# Reading a minibinder's interface with holo-[acyl-carrier-protein] synthase

The starting design is a helical minibinder of 65 residues that lays two helices against holo-[acyl-carrier-protein] synthase from Egibacter rhizosphaerae. Nothing here has been tested in the lab: all structures and all effects on binding are computed predictions.

Target sequence: MVGVGVDAIEIVRVRLALARTPSLVERLWTAAEGVHCTAPDGDLRVGSLATRFAAKEAVAKALGSGFHGFGFTDVEVVANADGKPEVVLHAGAAARAEEEGIARVHLSLSRTRDLALAQAVAVGAPR

Starting binder: PTREEIIQWAKDLFNLVKGFFLAVAGGDREKGINSAIEFVISIYRNDGVPEDILEQFKKESLAEQ

Co-folded model of the target and the binder:
Amino acid sequence: MVGVGVDAIEIVRVRLALARTPSLVERLWTAAEGVHCTAPDGDLRVGSLATRFAAKEAVAKALGSGFHGFGFTDVEVVANADGKPEVVLHAGAAARAEEEGIARVHLSLSRTRDLALAQAVAVGAPR
Amino acid sequence: PTREEIIQWAKDLFNLVKGFFLAVAGGDREKGINSAIEFVISIYRNDGVPEDILEQFKKESLAEQ
Repeated sequence: MVGVGVDAIEIVRVRLALARTPSLVERLWTAAEGVHCTAPDGDLRVGSLATRFAAKEAVAKALGSGFHGFGFTDVEVVANADGKPEVVLHAGAAARAEEEGIARVHLSLSRTRDLALAQAVAVGAPR
Repeated sequence: PTREEIIQWAKDLFNLVKGFFLAVAGGDREKGINSAIEFVISIYRNDGVPEDILEQFKKESLAEQ
């Protein structure tokens, strides 16, 4: 099974939403993501949050159902040993991937000054 | 949190995710908007937000479209 998703979001839209509704940090990002994206002075690294937001949306598209049966915190972006972003799927997102025969989801993140972008490629087990 | 705060939180989440649901609806705007609203309602219902507040959020968000 191969699925592909791409997503982009304006970083300013994330910044404005979080300024008005700070509780969105806990709702849309895992605790680990929130810690990673918070500077020592407590300021949010909004660009980093925005790329992870786009990543969660890209993964949901790649899984083929959007956020049906799982939410944003069920798709977690972590750094691997090389510092590259990787996807960890939890709960309903992991169940959906298993249903679709998906063994791995590859992720690429990018941003400009204004946009956060993510691409996700869902692949089955090697033959 | 007040009723007004909860509704604003739900609207902020709705507006942030609306584009995603419009995109996956493939041009069916009504379906995309409704999917985004239901996604937000599901989240806040799971937090225990009363149904009358969720209905007000839905009604106001639909009217603003």

On the binder's first helix, L13, L16, V17 and F20 meet a largely hydrophobic surface that includes the target's L24, L28, F53, F67 and F72. Binder Q8, W9 and D12 sit by target R20 and T21, with D12 forming a salt bridge to R20. On the second helix, binder F39 touches target F67 and F72, while binder I43, Y44 and D47 gather around target R27.

Every substitution is made in the binder, and each trial is built on and compared with the current lead, initially the starting design.

## 1. How does W9E+F39L fare?

It ranks about the same, so the starting design stays in the lead. E9 keeps tryptophan's contact with target T21 and adds a hydrogen bond to S23 and a salt bridge to R27. The smaller L39 holds target F72 but loses F67, which binder F21 now touches. Gains and losses may cancel, or both substitutions may matter little.

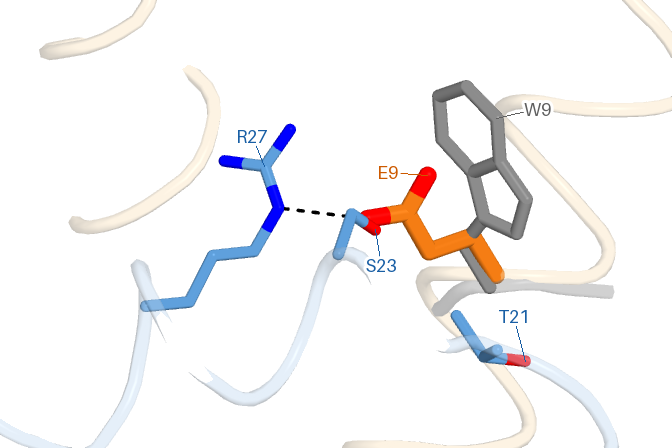
W9E beside target T21, S23 and R27, with the old side chain gray, the new one orange and target residues blue. In every panel, a dashed line is a polar contact in that particular model; a bond that most other predictions lack is treated as absent in the text.

## 2. What does F39M+Y44F do?

The pair ranks worse and is dropped. Like leucine, M39 keeps target F72 and loses F67, while F44 still rests against target R27. A flexible methionine may fill the space less well, or the tyrosine hydroxyl may matter, although it has no evident partner in this pose.

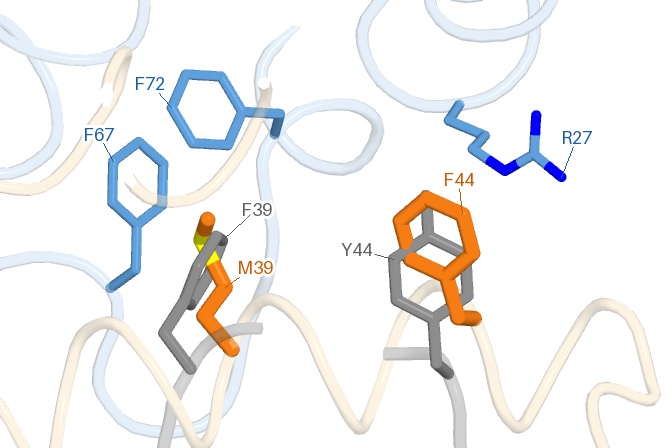
F39M and Y44F with target R27, F67 and F72.

## 3. Where does S35E+I53V rank?

It ranks better and becomes the current lead, so both substitutions carry forward. Position 35 on the second helix and position 53 on the third make no steady contact with the target, before or after. Glutamate favors helices more than serine does, which might steady the binder, but the contacts offer no explanation.

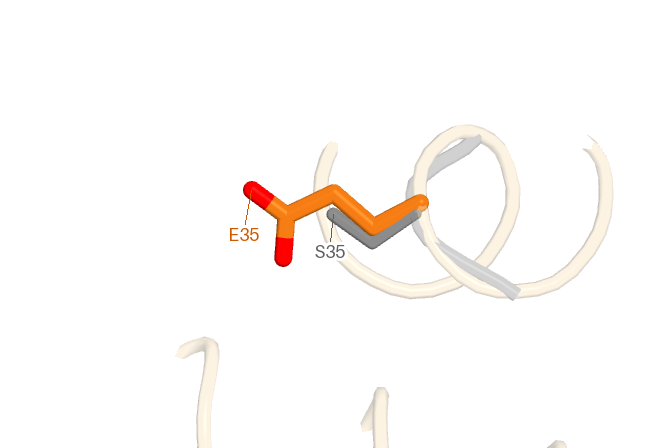
S35E, with no target residue close enough to draw.

## 4. What comes of L13I+D47N?

This variant ranks far worse, and no reliable pose emerges. In the lead, binder L13 nestles against target L24 and L28, and D47 forms a salt bridge with target R27. Isoleucine branches closer to the backbone and may fit poorly, while asparagine removes the negative charge. Either could be responsible.

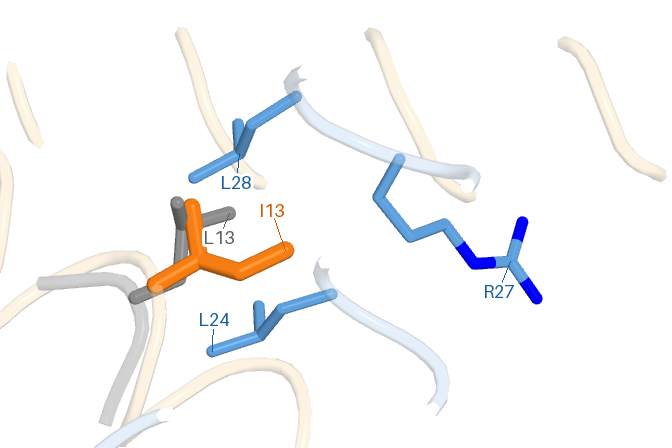
L13I laid onto the lead's pose, near target L24, R27 and L28.

## 5. How does W9H+I43W compare?

It ranks far worse. H9 still touches target T21, and W43 extends isoleucine's contact with target R27 to include L28. However, binder V17 loses target F53 and binder Y44 loses R27. The bulky tryptophan may be pushing its neighbors off the surface, though the histidine could also contribute.

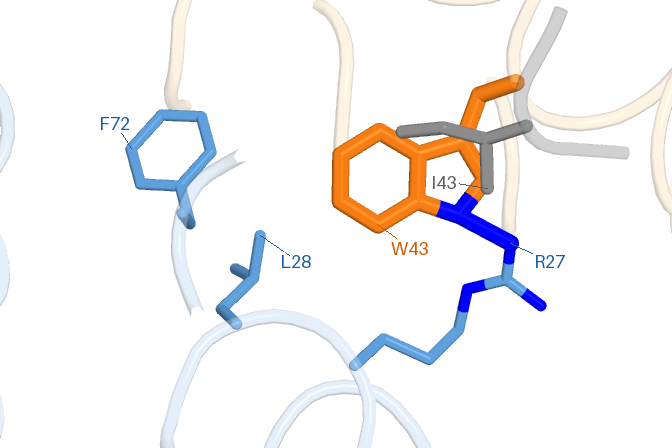
I43W with target R27, L28 and F72.

## 6. What happens with N15D+F39Y?

The result ranks far worse. D15 preserves the backbone hydrogen bond with target R13. Y39 retains target F67 and F72, adds G71 and forms a hydrogen bond to the backbone of F72. The contacts do not explain the drop, and they show that an extra hydrogen bond is no guarantee of a better design.

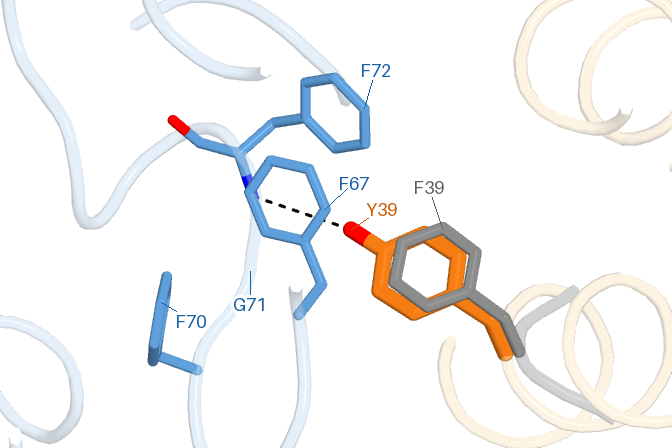
F39Y among target F67, F70, G71 and F72.

## 7. What is the effect of F20Y+I43W?

This combination ranks far worse, and the pose shifts. Position 20 keeps target E57 and A60 but trades K61, G66 and F67 for K56, F70 and F72. W43 spreads from target R27 onto T21, S23 and L24, while binder D12 loses target T21 and binder L13 loses target L28. Both variants carrying I43W fare badly, which casts suspicion on bulk there without isolating it.

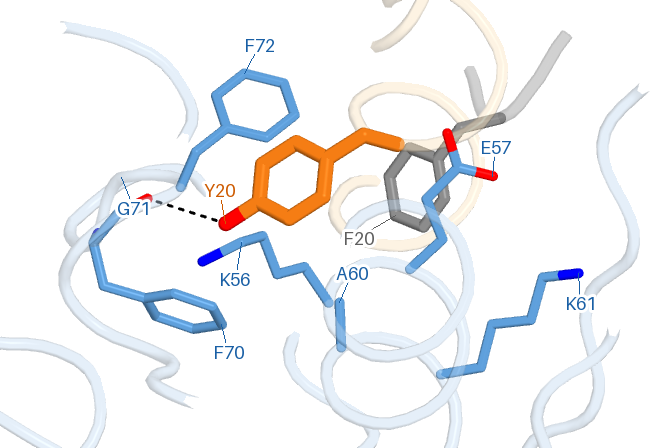
F20Y with target K56, E57, A60, K61, F70, G71 and F72.

## 8. How does Q8M+F39H turn out?

It ranks far worse than the lead. Binder Q8 lies against target R20, whereas M8 only grazes T21. H39 keeps target F67 but loses F72. Histidine is smaller and more polar than phenylalanine, so it plausibly suits this aromatic patch less well.

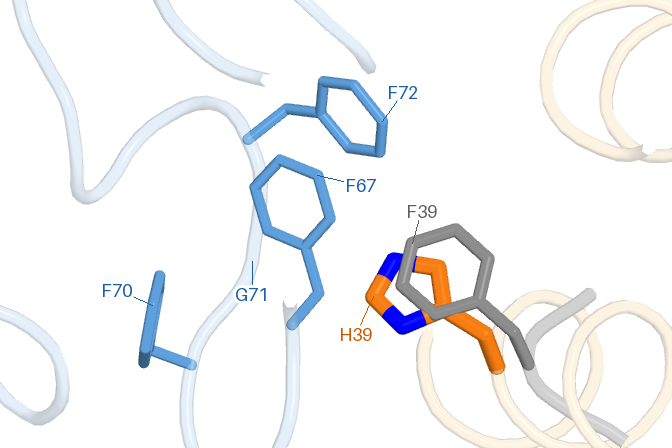
F39H near target F67, F70, G71 and F72.

## 9. Where does L13Y+L16M land?

The variant ranks far worse and cannot be placed on the target with confidence. Both leucines belong to the first helix's hydrophobic face: L13 meets target L24 and L28, and L16 meets target V14, A17 and F53. Tyrosine adds bulk and a polar tip, and methionine adds flexibility, so a close fit may be lost.

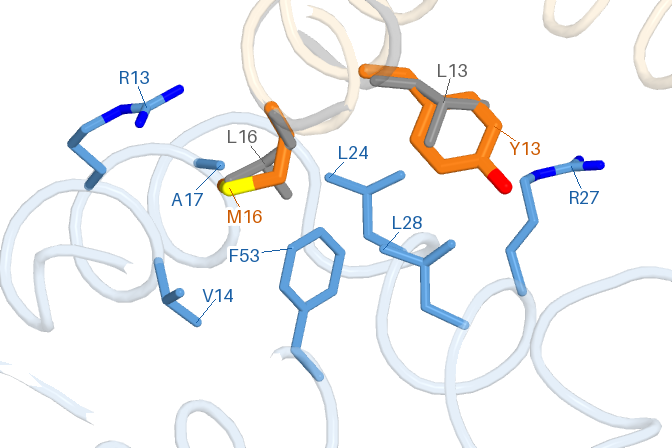
L13Y and L16M laid onto the lead's pose, near target R13, V14, A17, L24, R27, L28 and F53.

## 10. What follows from D12K+Y44L?

They rank far worse, with no dependable binding geometry. In the lead, binder D12 forms a salt bridge with target R20 and a hydrogen bond with T21. Lysine reverses that charge and would be expected to repel the arginine. L44 also removes the ring that rests on target R27, so the loss may be shared.

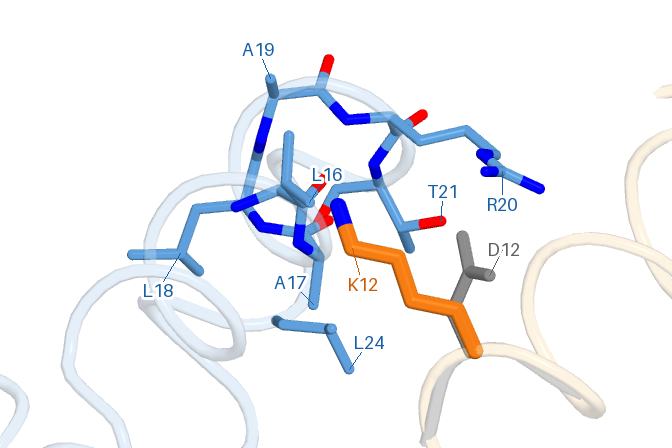
D12K laid onto the lead's pose, beside target A17, R20, T21 and their neighbors.

## 11. How does F39R+Y44I perform?

It ranks far worse, and its placement is uncertain. R39 would bring a positive charge to where phenylalanine meets target F67 and F72, probably a poor match for those rings. I44 replaces the flat side chain against target R27 with a short, branched one.

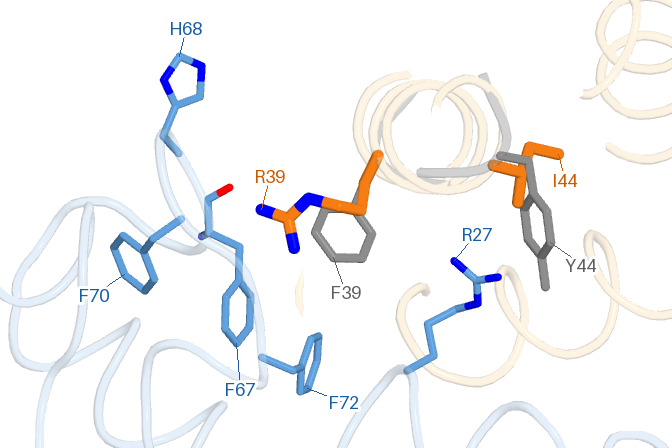
F39R and Y44I laid onto the lead's pose, with target R27, F67, H68, F70 and F72.

## 12. What does V17H+F20A bring?

This pair ranks far worse and yields no trustworthy pose. Binder V17 normally sits against target F53 and F72, where histidine would be larger and more polar. Binder F20 spans target E57, A60, K61, G66 and F67, and alanine would probably leave much of that surface uncovered.

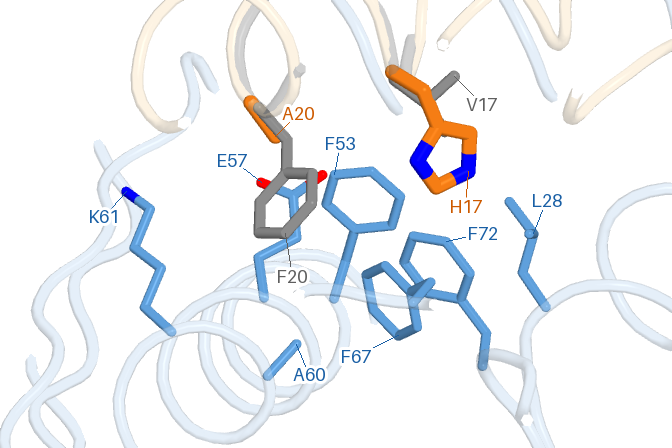
V17H and F20A laid onto the lead's pose, among target L28, F53, E57, A60, K61, F67 and F72.

## 13. How does N15H+D47L compare?

It ranks far worse, without a settled position on the target. Binder N15 has a backbone hydrogen bond with target R13, and how histidine affects it is unclear. Leucine at 47 cannot form aspartate's salt bridge with target R27, which offers one likely cost.

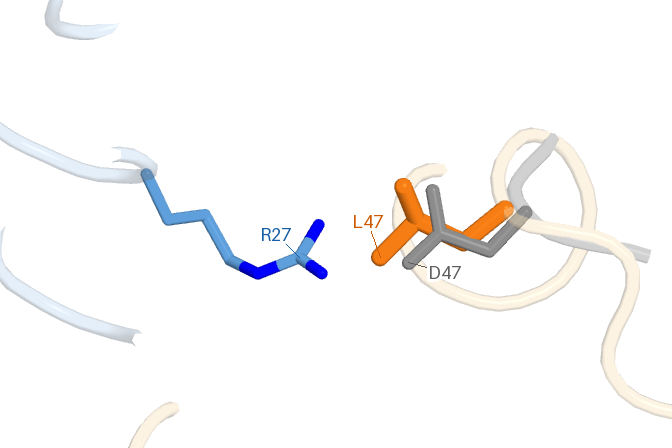
D47L laid onto the lead's pose, next to target R27.

## 14. What happens with Q8K+D47F?

Together they rank far worse, and the pose is unreliable. K8 would put a positive charge where glutamine touches target R20, and F47 removes the acid paired with target R27. Both substitutions make the binder less negative near an arginine, which may weaken the predicted attraction.

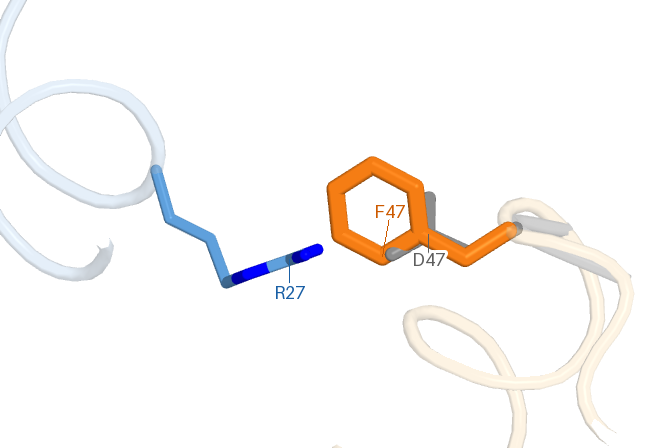
D47F laid onto the lead's pose, beside target R27.

## 15. Where does D28N+E35S rank?

It ranks far worse. Neither binder position, 28 in a loop or 35 on the second helix, touches the target steadily in either form, so contacts cannot account for this. The pair removes negative charge and undoes S35E. Overall charge or helix stability may be involved, but D28N prevents a clean test of E35.

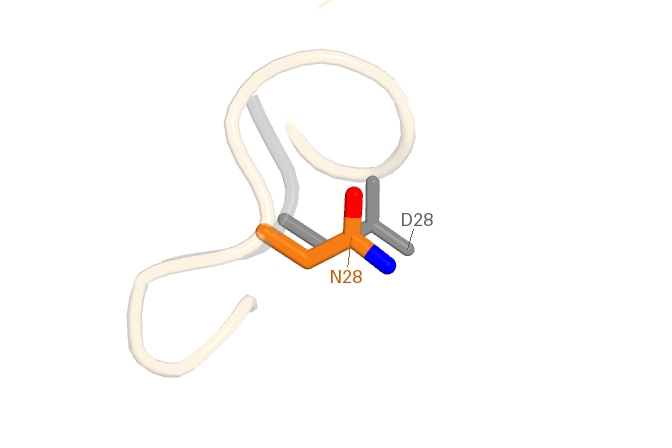
D28N, with no target residue within drawing range.

## 16. What comes of W9T+L16Y?

The design ranks far worse, and no convincing complex forms. T9 shrinks the side chain that touches target T21, though the first trial suggests tryptophan is not essential there. Y16 may be too large or too polar for leucine's place against target V14, A17 and F53.

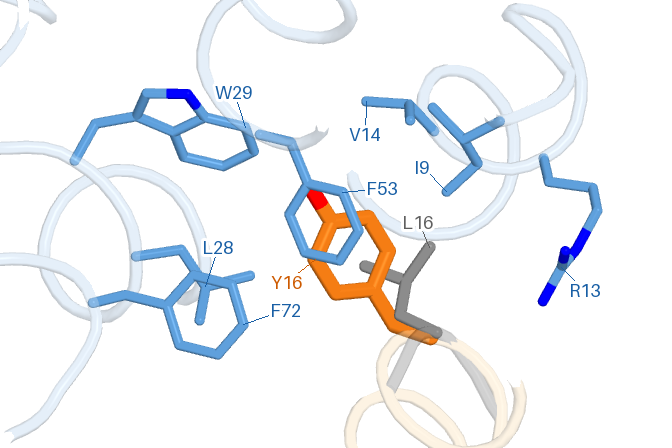
L16Y laid onto the lead's pose, near target I9, R13, V14, L28, W29, F53 and F72.

## 17. How does Q8W+D47W fare?

It ranks far worse, with its pose in doubt. Large rings replace the polar side chains that meet target R20 and R27. Tryptophan can stack against arginine, but nothing suggests a benefit here, and W47 gives up the salt bridge.

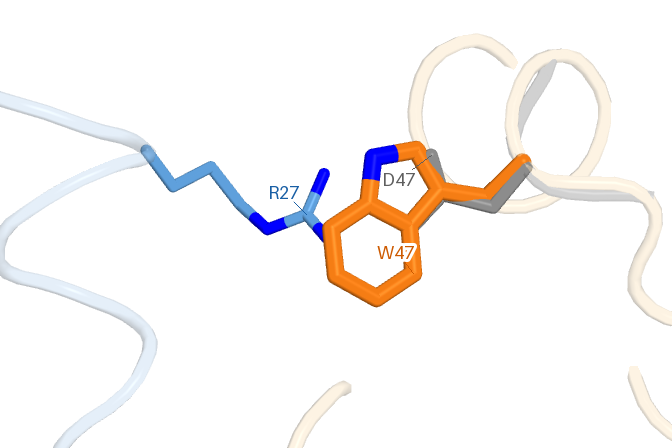
D47W laid onto the lead's pose, by target R27.

## 18. What does Q8E+N46S do?

It ranks far better and becomes the current lead. E8 only brushes target R20, which glutamine lay against, and S46 lightly touches target R27, where asparagine had no steady contact. The pose shifts: binder W9 moves from target T21 to R20, binder D12 leaves T21, and binder F20 gains target K56 and F70. Added negative charge near R20 may help, but the gain could come from the new seating, and neither substitution can be credited alone.

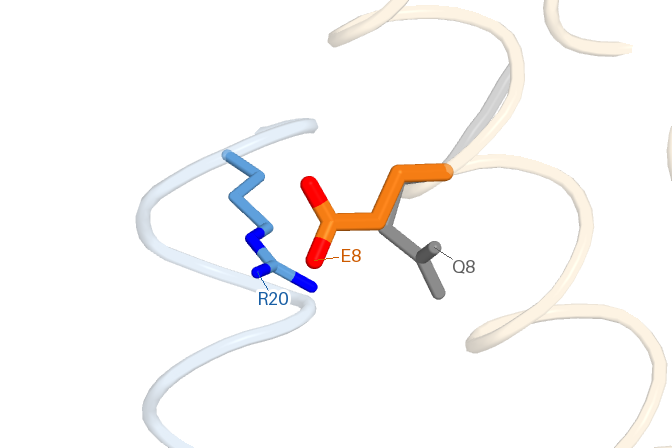
Q8E near target R20, with the old binder laid onto the new pose.

## What this target wants

The best design carries Q8E+S35E+N46S+I53V. It ranks far better than the start, and its interface is predicted with confidence.

Final binder: PTREEIIEWAKDLFNLVKGFFLAVAGGDREKGINEAIEFVISIYRSDGVPEDVLEQFKKESLAEQ

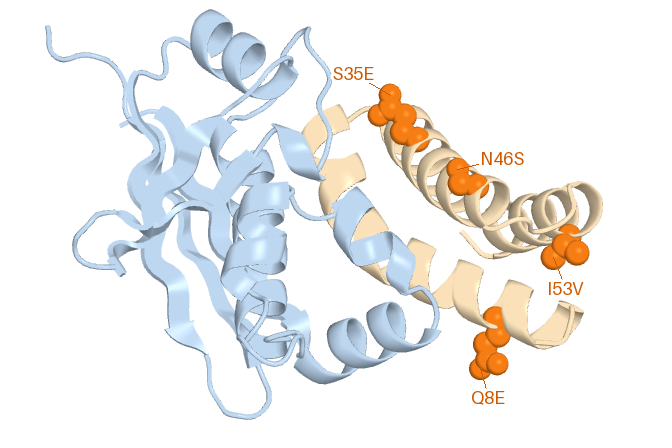
The final complex, with the target pale blue, the binder pale orange and side chains that differ from the start as orange spheres.

The predictions favor a hydrophobic face on the first helix. Binder L13 meets target L24, L16 meets target I9, R13 and F53, and V17 and F21 meet target F72. Binder F20 covers target K56, A60 and F70 through F72, with binder A23 and V24 extending the footprint to target K61 and G69. On the second helix, F39 and I43 cover target L24, R27, L28 and F72 between them. Aliphatic side chains of the original size appear to suit 13, 16, 17 and 43, and phenylalanine suits 20 and 39, although one variant with leucine at 39 holds level.

Around this core, the predictions favor acidic and hydrogen-bonding groups. Binder D12 pairs with target R20, which W9 also touches. Binder S42, Y44 and D47 form hydrogen bonds to target R27, T21 and S23, respectively. Every variant replacing D47 ranks far worse, although the final pose no longer shows its salt bridge.

The patterns to avoid are added bulk or polarity in the core, a small side chain at 20, positive charge near target R20 and loss of the binder's acids. Since all substitutions come in pairs, these preferences remain inferences, and both improvements arise at positions with little or no direct contact in the final design.